# Substitutions in a minibinder against a bacterial toxin

The target is a bacterial toxin, or possibly one domain of it: MKTYSWDTKKNETLKKLRGISFEEIVYYLSAGHLMDVIDNNKYPDQSIFVIEMNKYIYLVPFKETENQITLITIFKSRKATKKYLKSRK

The starting minibinder is: QDPNVTESAKAEPDKSGKTIKLMITYTYEYKTEKAFEKAKKNLDKIINKIANDPRMIELLKKLGSVDVEIKLTVKGKIKIFTKINRPYYKKKQ

Folding the sequences together gives this model.
Amino acid sequence: MKTYSWDTKKNETLKKLRGISFEEIVYYLSAGHLMDVIDNNKYPDQSIFVIEMNKYIYLVPFKETENQITLITIFKSRKATKKYLKSRK
Amino acid sequence: QDPNVTESAKAEPDKSGKTIKLMITYTYEYKTEKAFEKAKKNLDKIINKIANDPRMIELLKKLGSVDVEIKLTVKGKIKIFTKINRPYYKKKQ
Repeated sequence: MKTYSWDTKKNETLKKLRGISFEEIVYYLSAGHLMDVIDNNKYPDQSIFVIEMNKYIYLVPFKETENQITLITIFKSRKATKKYLKSRK
Repeated sequence: QDPNVTESAKAEPDKSGKTIKLMITYTYEYKTEKAFEKAKKNLDKIINKIANDPRMIELLKKLGSVDVEIKLTVKGKIKIFTKINRPYYKKKQ
């Protein structure tokens, strides 16, 4: 079981401006909403969680150490929503 | 004086495997005993702010309850440690 951590000021900004929190990300990761983990091309020491929430894809860059995952920010992505959630019936 | 705040969480499946047990830890580091004593007088306010955050309420709707740890520290020494289980109430507060 890994500990998730994050910057408090970033979390407050996300709550105010985007209506989402890192606590909620931990819930969705643990509840099986993780669709993929991809590389962060801009920051090679980071990876990105690809998370489905409320029919949209959110991207959550993170760093990992032995004991801890540090969550950096949260983006909603229209491009990733098309890629991961648009499917033919 | 504003404390440095550290926030973290752990999650695991409950015994049934159908829901999640979530523990969120809030650590407030105060620079002085004076700042800590002021915060101690307002501990209920700190707890209520965490428990009634709209993002916490949305999370509680999904989980039924969340465990919360609150630590007030000075120079790395824990002065107050409290642990609560925050249940979801049917009506918003």

All structures and binding outcomes described here are computed predictions, not measurements.

1. With P13I, in the binder's first strand, binding is expected to increase over the starting design. Neither proline nor isoleucine makes a steady target contact, so the gain may come from the strand itself, which isoleucine generally suits better. This variant becomes the reference, the design that new substitutions are made on and compared with.

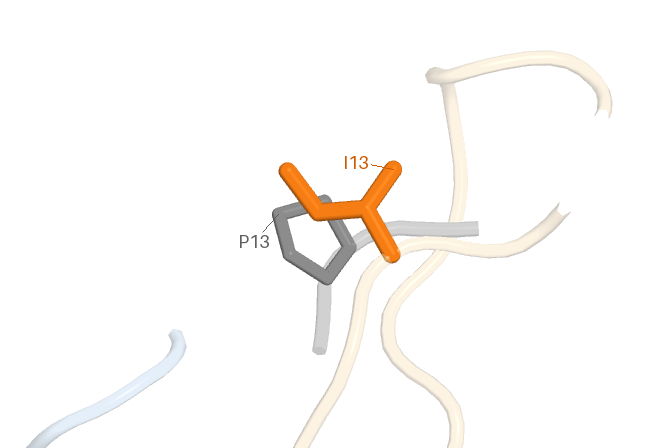
P13I, with the old side chain gray and the new one orange; target residues, otherwise blue, are too distant to be drawn. These views use one predicted model apiece and draw its polar contacts as dashes; some don't hold up in repeat predictions, and the text doesn't count them.

2. The variant with L22I and K34E shows enhanced predicted binding. In the second strand, L22 touches target V26, while I22 reaches both V26 and Y27. Position 34, in the first helix, has no lasting target contact either way, and binder L59 loses target E24. Wider hydrophobic coverage may explain the gain, but neither substitution is tested alone. Both join the reference.

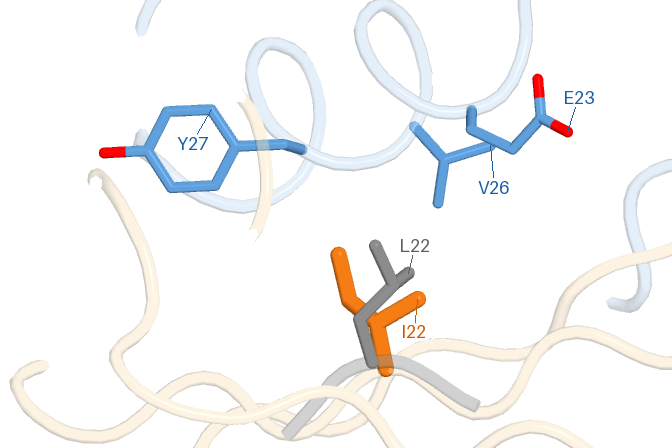
L22I beside target E23, V26 and Y27.

3. Next to the reference, the variant with E7W and I13L is predicted to bind far worse. No reliable bound arrangement emerges. In the reference, binder E7 hydrogen-bonds to target W6 and N11, despite nearby acidic residues, and I13 now touches target S30. Tryptophan may be too bulky here, though the leucine could also contribute.

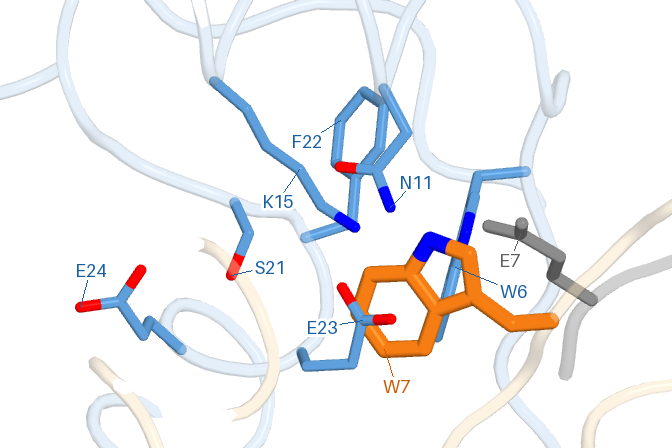
E7W laid onto the reference pose, near target residues including W6, N11 and E23.

4. For I20P with N85I, the prediction flags an affinity gain. Loop residue I20 touches target Y27, S30 and A31, whereas proline keeps only S30. Position 85, in the fourth strand, makes no steady contact before or after. The binder shifts: its A11 gains a backbone hydrogen bond with target Y4 and rests against W6, and its K10 meets target S5. In exchange, binder V5 leaves target T8, and binder E7 loses a hydrogen bond to target W6. The new strand pairing may outweigh these losses. Both substitutions are carried forward.

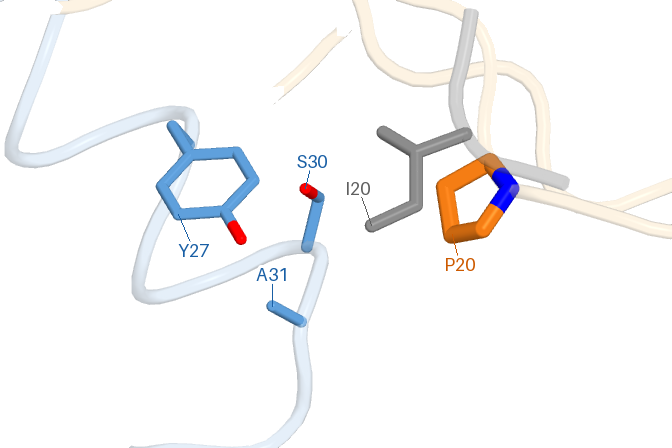
I20P beside target Y27, S30 and A31.

5. Once A11V is introduced, binding is expected to fall far below the reference. In the first strand, alanine pairs with the backbone of target Y4 and fits against W6 and V26. Valine keeps only V26, and binder K10, E12 and I13 each lose a contact too. The branched side chain probably needs more room than the paired strands allow.

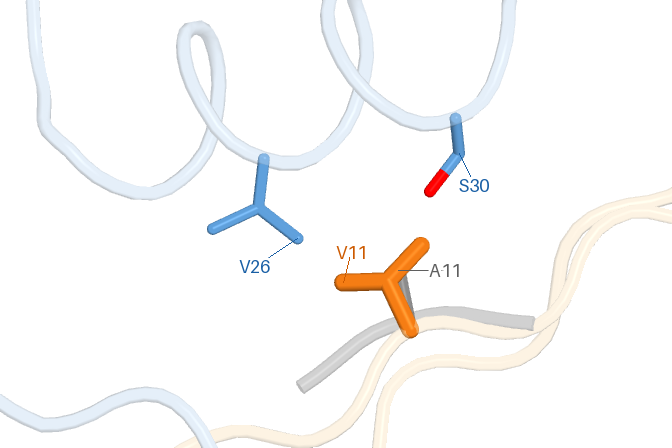
A11V near target V26 and S30, with the old binder laid onto the new pose.

6. In the variant with K10R and E12D, predicted binding is roughly preserved. Both first-strand substitutions keep their charge and main contacts: R10 lies against target T3 and S5, and D12 hydrogen-bonds to T3, though its packing moves from T3 to M1. Binder I13 adds a backbone hydrogen bond with target K2, without evident benefit. The reference stays.

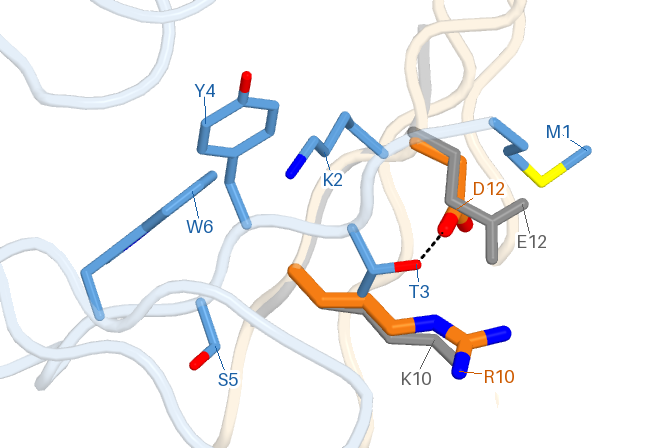
K10R and E12D along target residues M1 to W6.

7. Compared with the reference, the variant with A11V and D53E is modelled as binding far worse. This time valine retains alanine's contacts, but binder K10, E12 and I22 each lose one. In a binder loop, E53 still touches target K15 but lacks aspartate's salt bridge to it. Since A11V alone does great harm, the cost of losing that bridge is unclear.

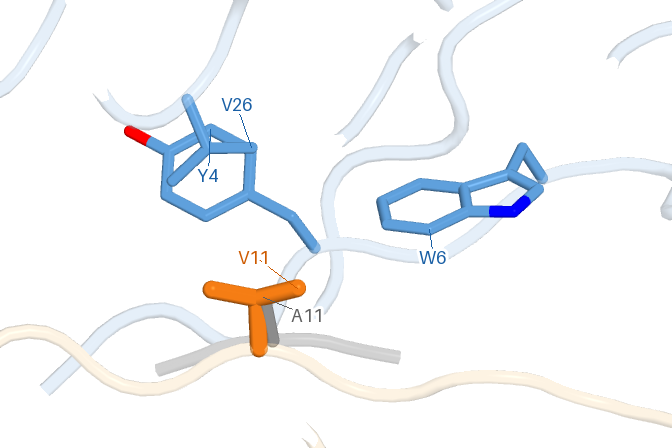
A11V beside target Y4, W6 and V26.

8. A9L with Y26F is flagged for a large predicted affinity loss. The binder can no longer be placed with confidence. In the reference, A9 in the first strand sits against target W6, and Y26 in the second hydrogen-bonds to target E23. Leucine may crowd the tryptophan, while phenylalanine lacks the hydroxyl for that bond. Either could be responsible.

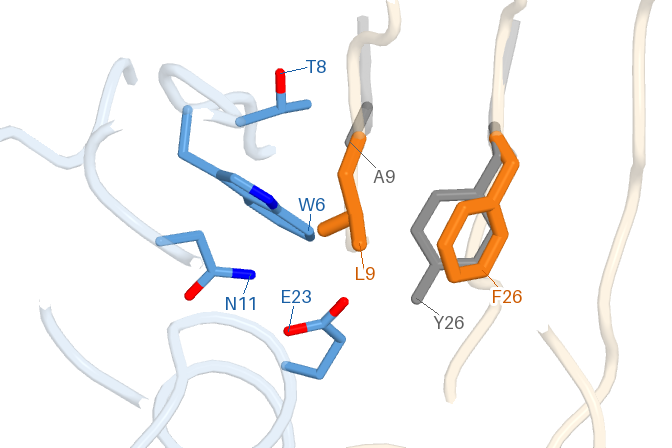
A9L and Y26F laid onto the reference pose, with target W6, T8, N11 and E23.

9. With A9M and R55E, binding is expected to decrease sharply. No convincing complex forms. In the reference, R55 in the second helix makes a salt bridge with target E24, hydrogen-bonds to the backbone of G19, and touches K15 and S21. Glutamate would plausibly repel E24, and methionine may not fit where alanine meets target W6.

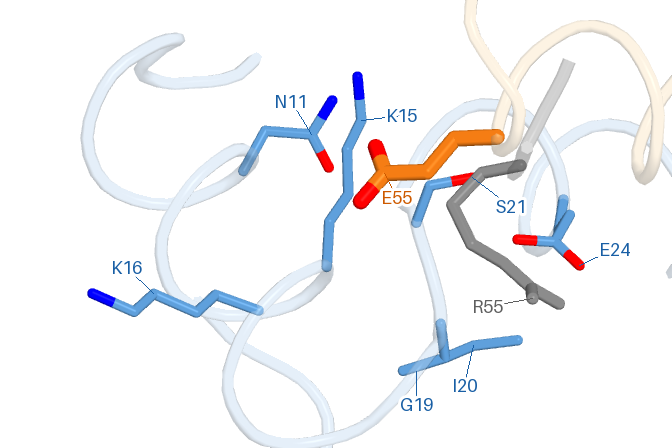
R55E laid onto the reference pose, near target residues including K15, G19, S21 and E24.

10. The variant carrying A11L and L59A has greatly diminished predicted binding. Its position on the target is uncertain. Leucine adds bulk where A11 fits against target W6 and V26, while alanine shortens a second-helix side chain that covers target E23 and Y27. Crowding at one site and a gap at the other are both plausible.

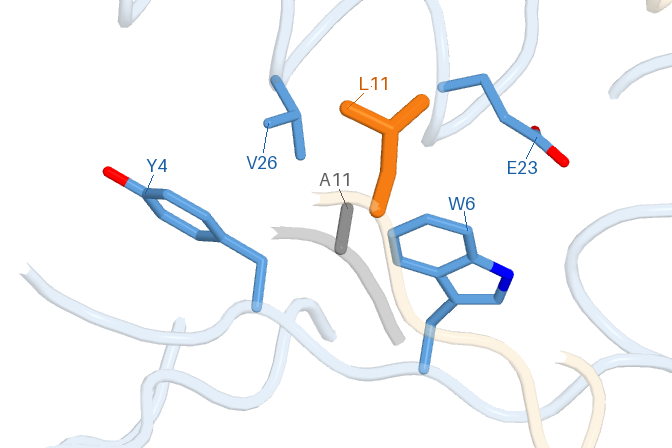
A11L among target Y4, W6, E23 and V26.

11. Next to the reference, the variant with I22D and I24R is predicted to bind far worse. It finds no dependable binding mode. The two second-strand isoleucines normally lie against the target helix, I22 on V26 and Y27, and I24 on E23. Burying charges here is probably costly, even though arginine might in principle pair with E23.

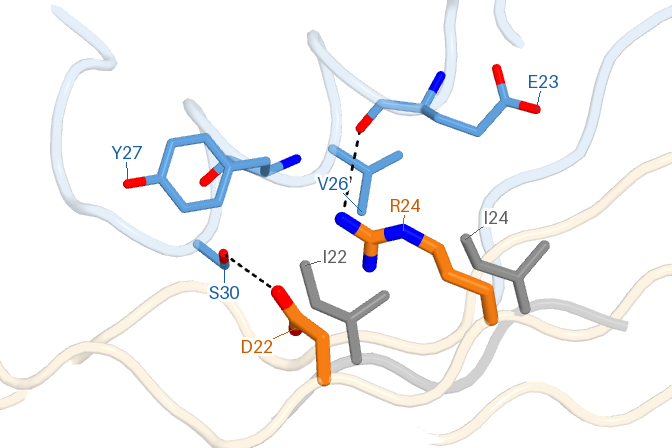
I22D and I24R beside target E23, V26, Y27 and S30.

12. For A9L with D53N, the prediction flags a large affinity loss. The bound arrangement is again unresolved. Asparagine removes the charge behind the salt bridge to target K15, and leucine enlarges the residue facing target W6. Every variant with a bigger residue at binder position 9 has fared badly, which suggests limited space, although each carries a second substitution.

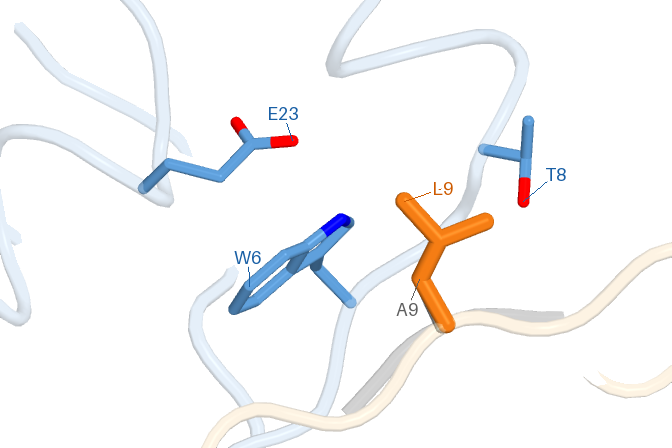
A9L beside target W6, T8 and E23.

13. Once A11P and R55L are made, binding is expected to drop steeply. No trustworthy placement is found. Proline lacks a backbone amide hydrogen and may disrupt pairing with target Y4. Leucine cannot reproduce arginine's salt bridge to target E24 or its hydrogen bond to G19. The two effects cannot be separated here.

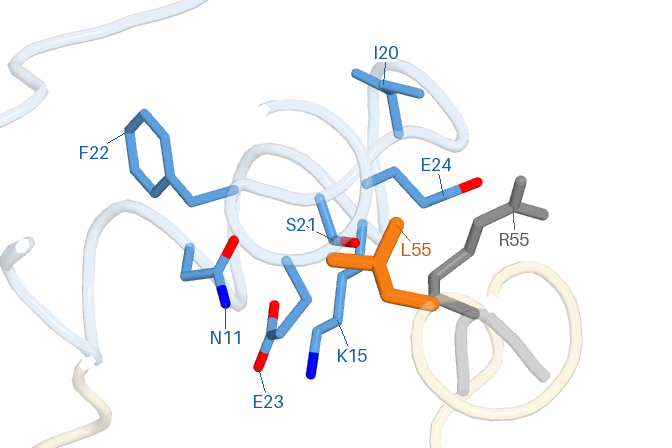
R55L laid onto the reference pose, near target residues including K15, S21 and E24.

14. In the variant with K10R and E58K, predicted binding is diminished. R10 keeps lysine's contacts with target T3 and S5, and position 58, in the second helix, only grazes target E24 with either charge. K10R was tolerated alongside E12D, which casts some suspicion on E58K, but the contacts do not explain the loss.

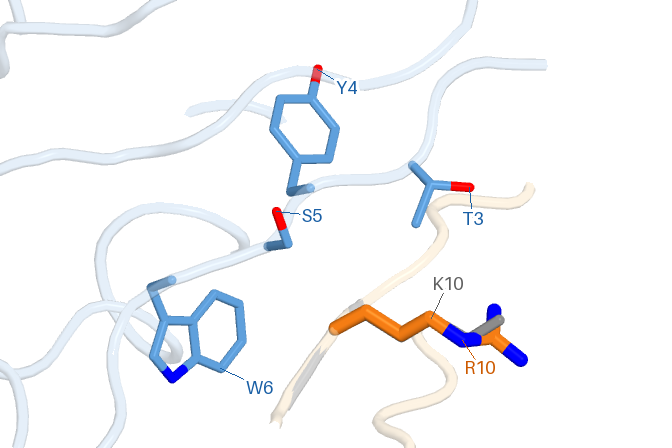
K10R beside target T3, Y4, S5 and W6.

15. Set against the reference, the P20V variant is predicted to bind worse. Proline in this loop rests on target S30, whereas valine hardly reaches it, and binder K62 loses its contact with target Y28. Proline's rigidity may help hold the loop in a shape that seats the binder well.

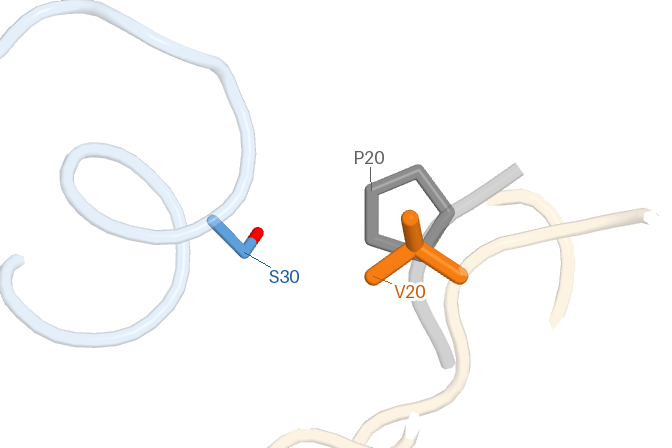
P20V beside target S30.

16. K62R is flagged as making little difference to predicted affinity. In the second helix, lysine lies against target Y27 and Y28. Arginine keeps the Y27 contact and trades packing on Y28 for a hydrogen bond, apparently an even exchange between two long, positive side chains. The reference keeps lysine.

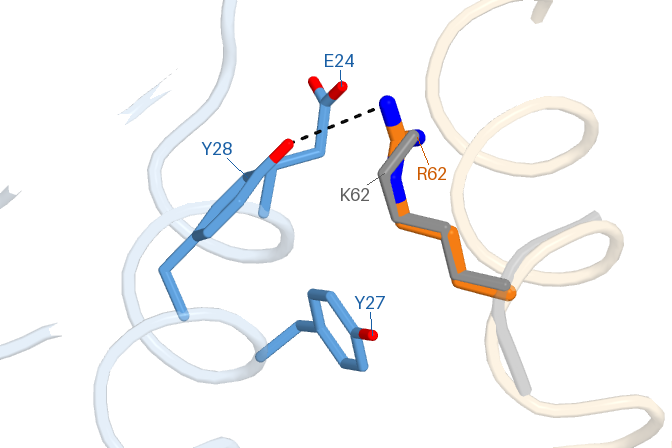
K62R beside target E24, Y27 and Y28.

17. With K10E and D53Y, binding is expected to decrease greatly. E10 keeps target T3 but loses S5. Y53 touches target K15 and S21 without a salt bridge, while binder R55 loses its contacts with those same residues, as though tyrosine displaces it. Binder K62 also loses target Y28. New contacts with target M1, S30 and E24 evidently do not compensate, and either substitution could drive the loss.

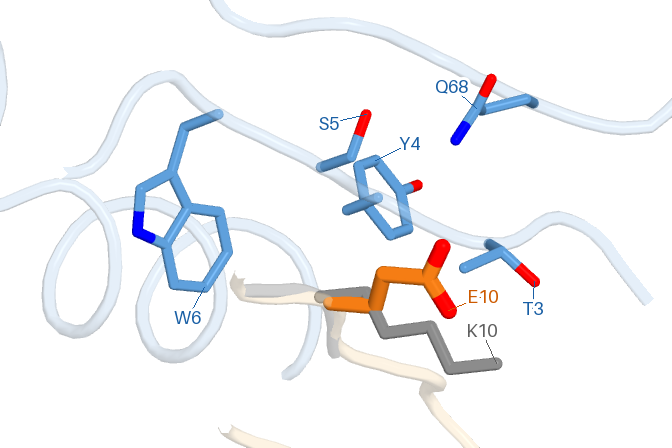
K10E near target T3, Y4, S5, W6 and Q68.

The best design overall is variant 4, which carries P13I, I20P, L22I, K34E and N85I and is predicted to bind far better than the start. Its sequence is: QDPNVTESAKAEIDKSGKTPKIMITYTYEYKTEEAFEKAKKNLDKIINKIANDPRMIELLKKLGSVDVEIKLTVKGKIKIFTKIIRPYYKKKQ

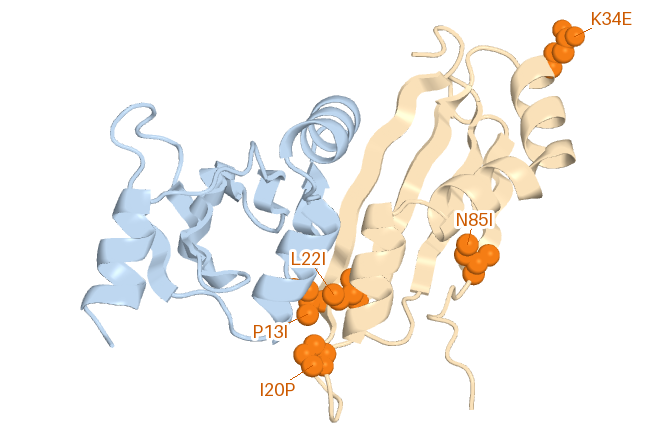
The final complex, with the target pale blue, the binder pale orange and the side chains that differ from the start as orange spheres.

The predictions favor a binder whose first strand runs closely along the target's T3 to W6 strand. Binder A11 is central, pairing with the backbone of target Y4 and fitting against W6 and V26, and even valine is poorly tolerated in its place. Alanine also appears preferable at position 9, though that evidence comes only from paired substitutions. Positions 10 and 12 accept a joint swap that preserves their charges. At 13, isoleucine is favored over proline, and in the final design it touches target Y4, V26 and S30.

Over the target helix from E23 to S30, the favored surface is mostly hydrophobic: binder I22, I24, L59 and L63, with proline in the loop at 20. Polar contacts surround it. Binder Y26 hydrogen-bonds to target E23, binder R55 and D53 form salt bridges with target E24 and K15 respectively, and either lysine or arginine at 62 meets target Y27 and Y28.

The clearest thing to avoid is extra bulk at binder position 11. With less certainty about each individual substitution, the predictions also disfavor large side chains at 7 and 9, charges at 22 and 24, a shortened side chain at 59, and replacements that remove the polar contacts of Y26, D53 or R55.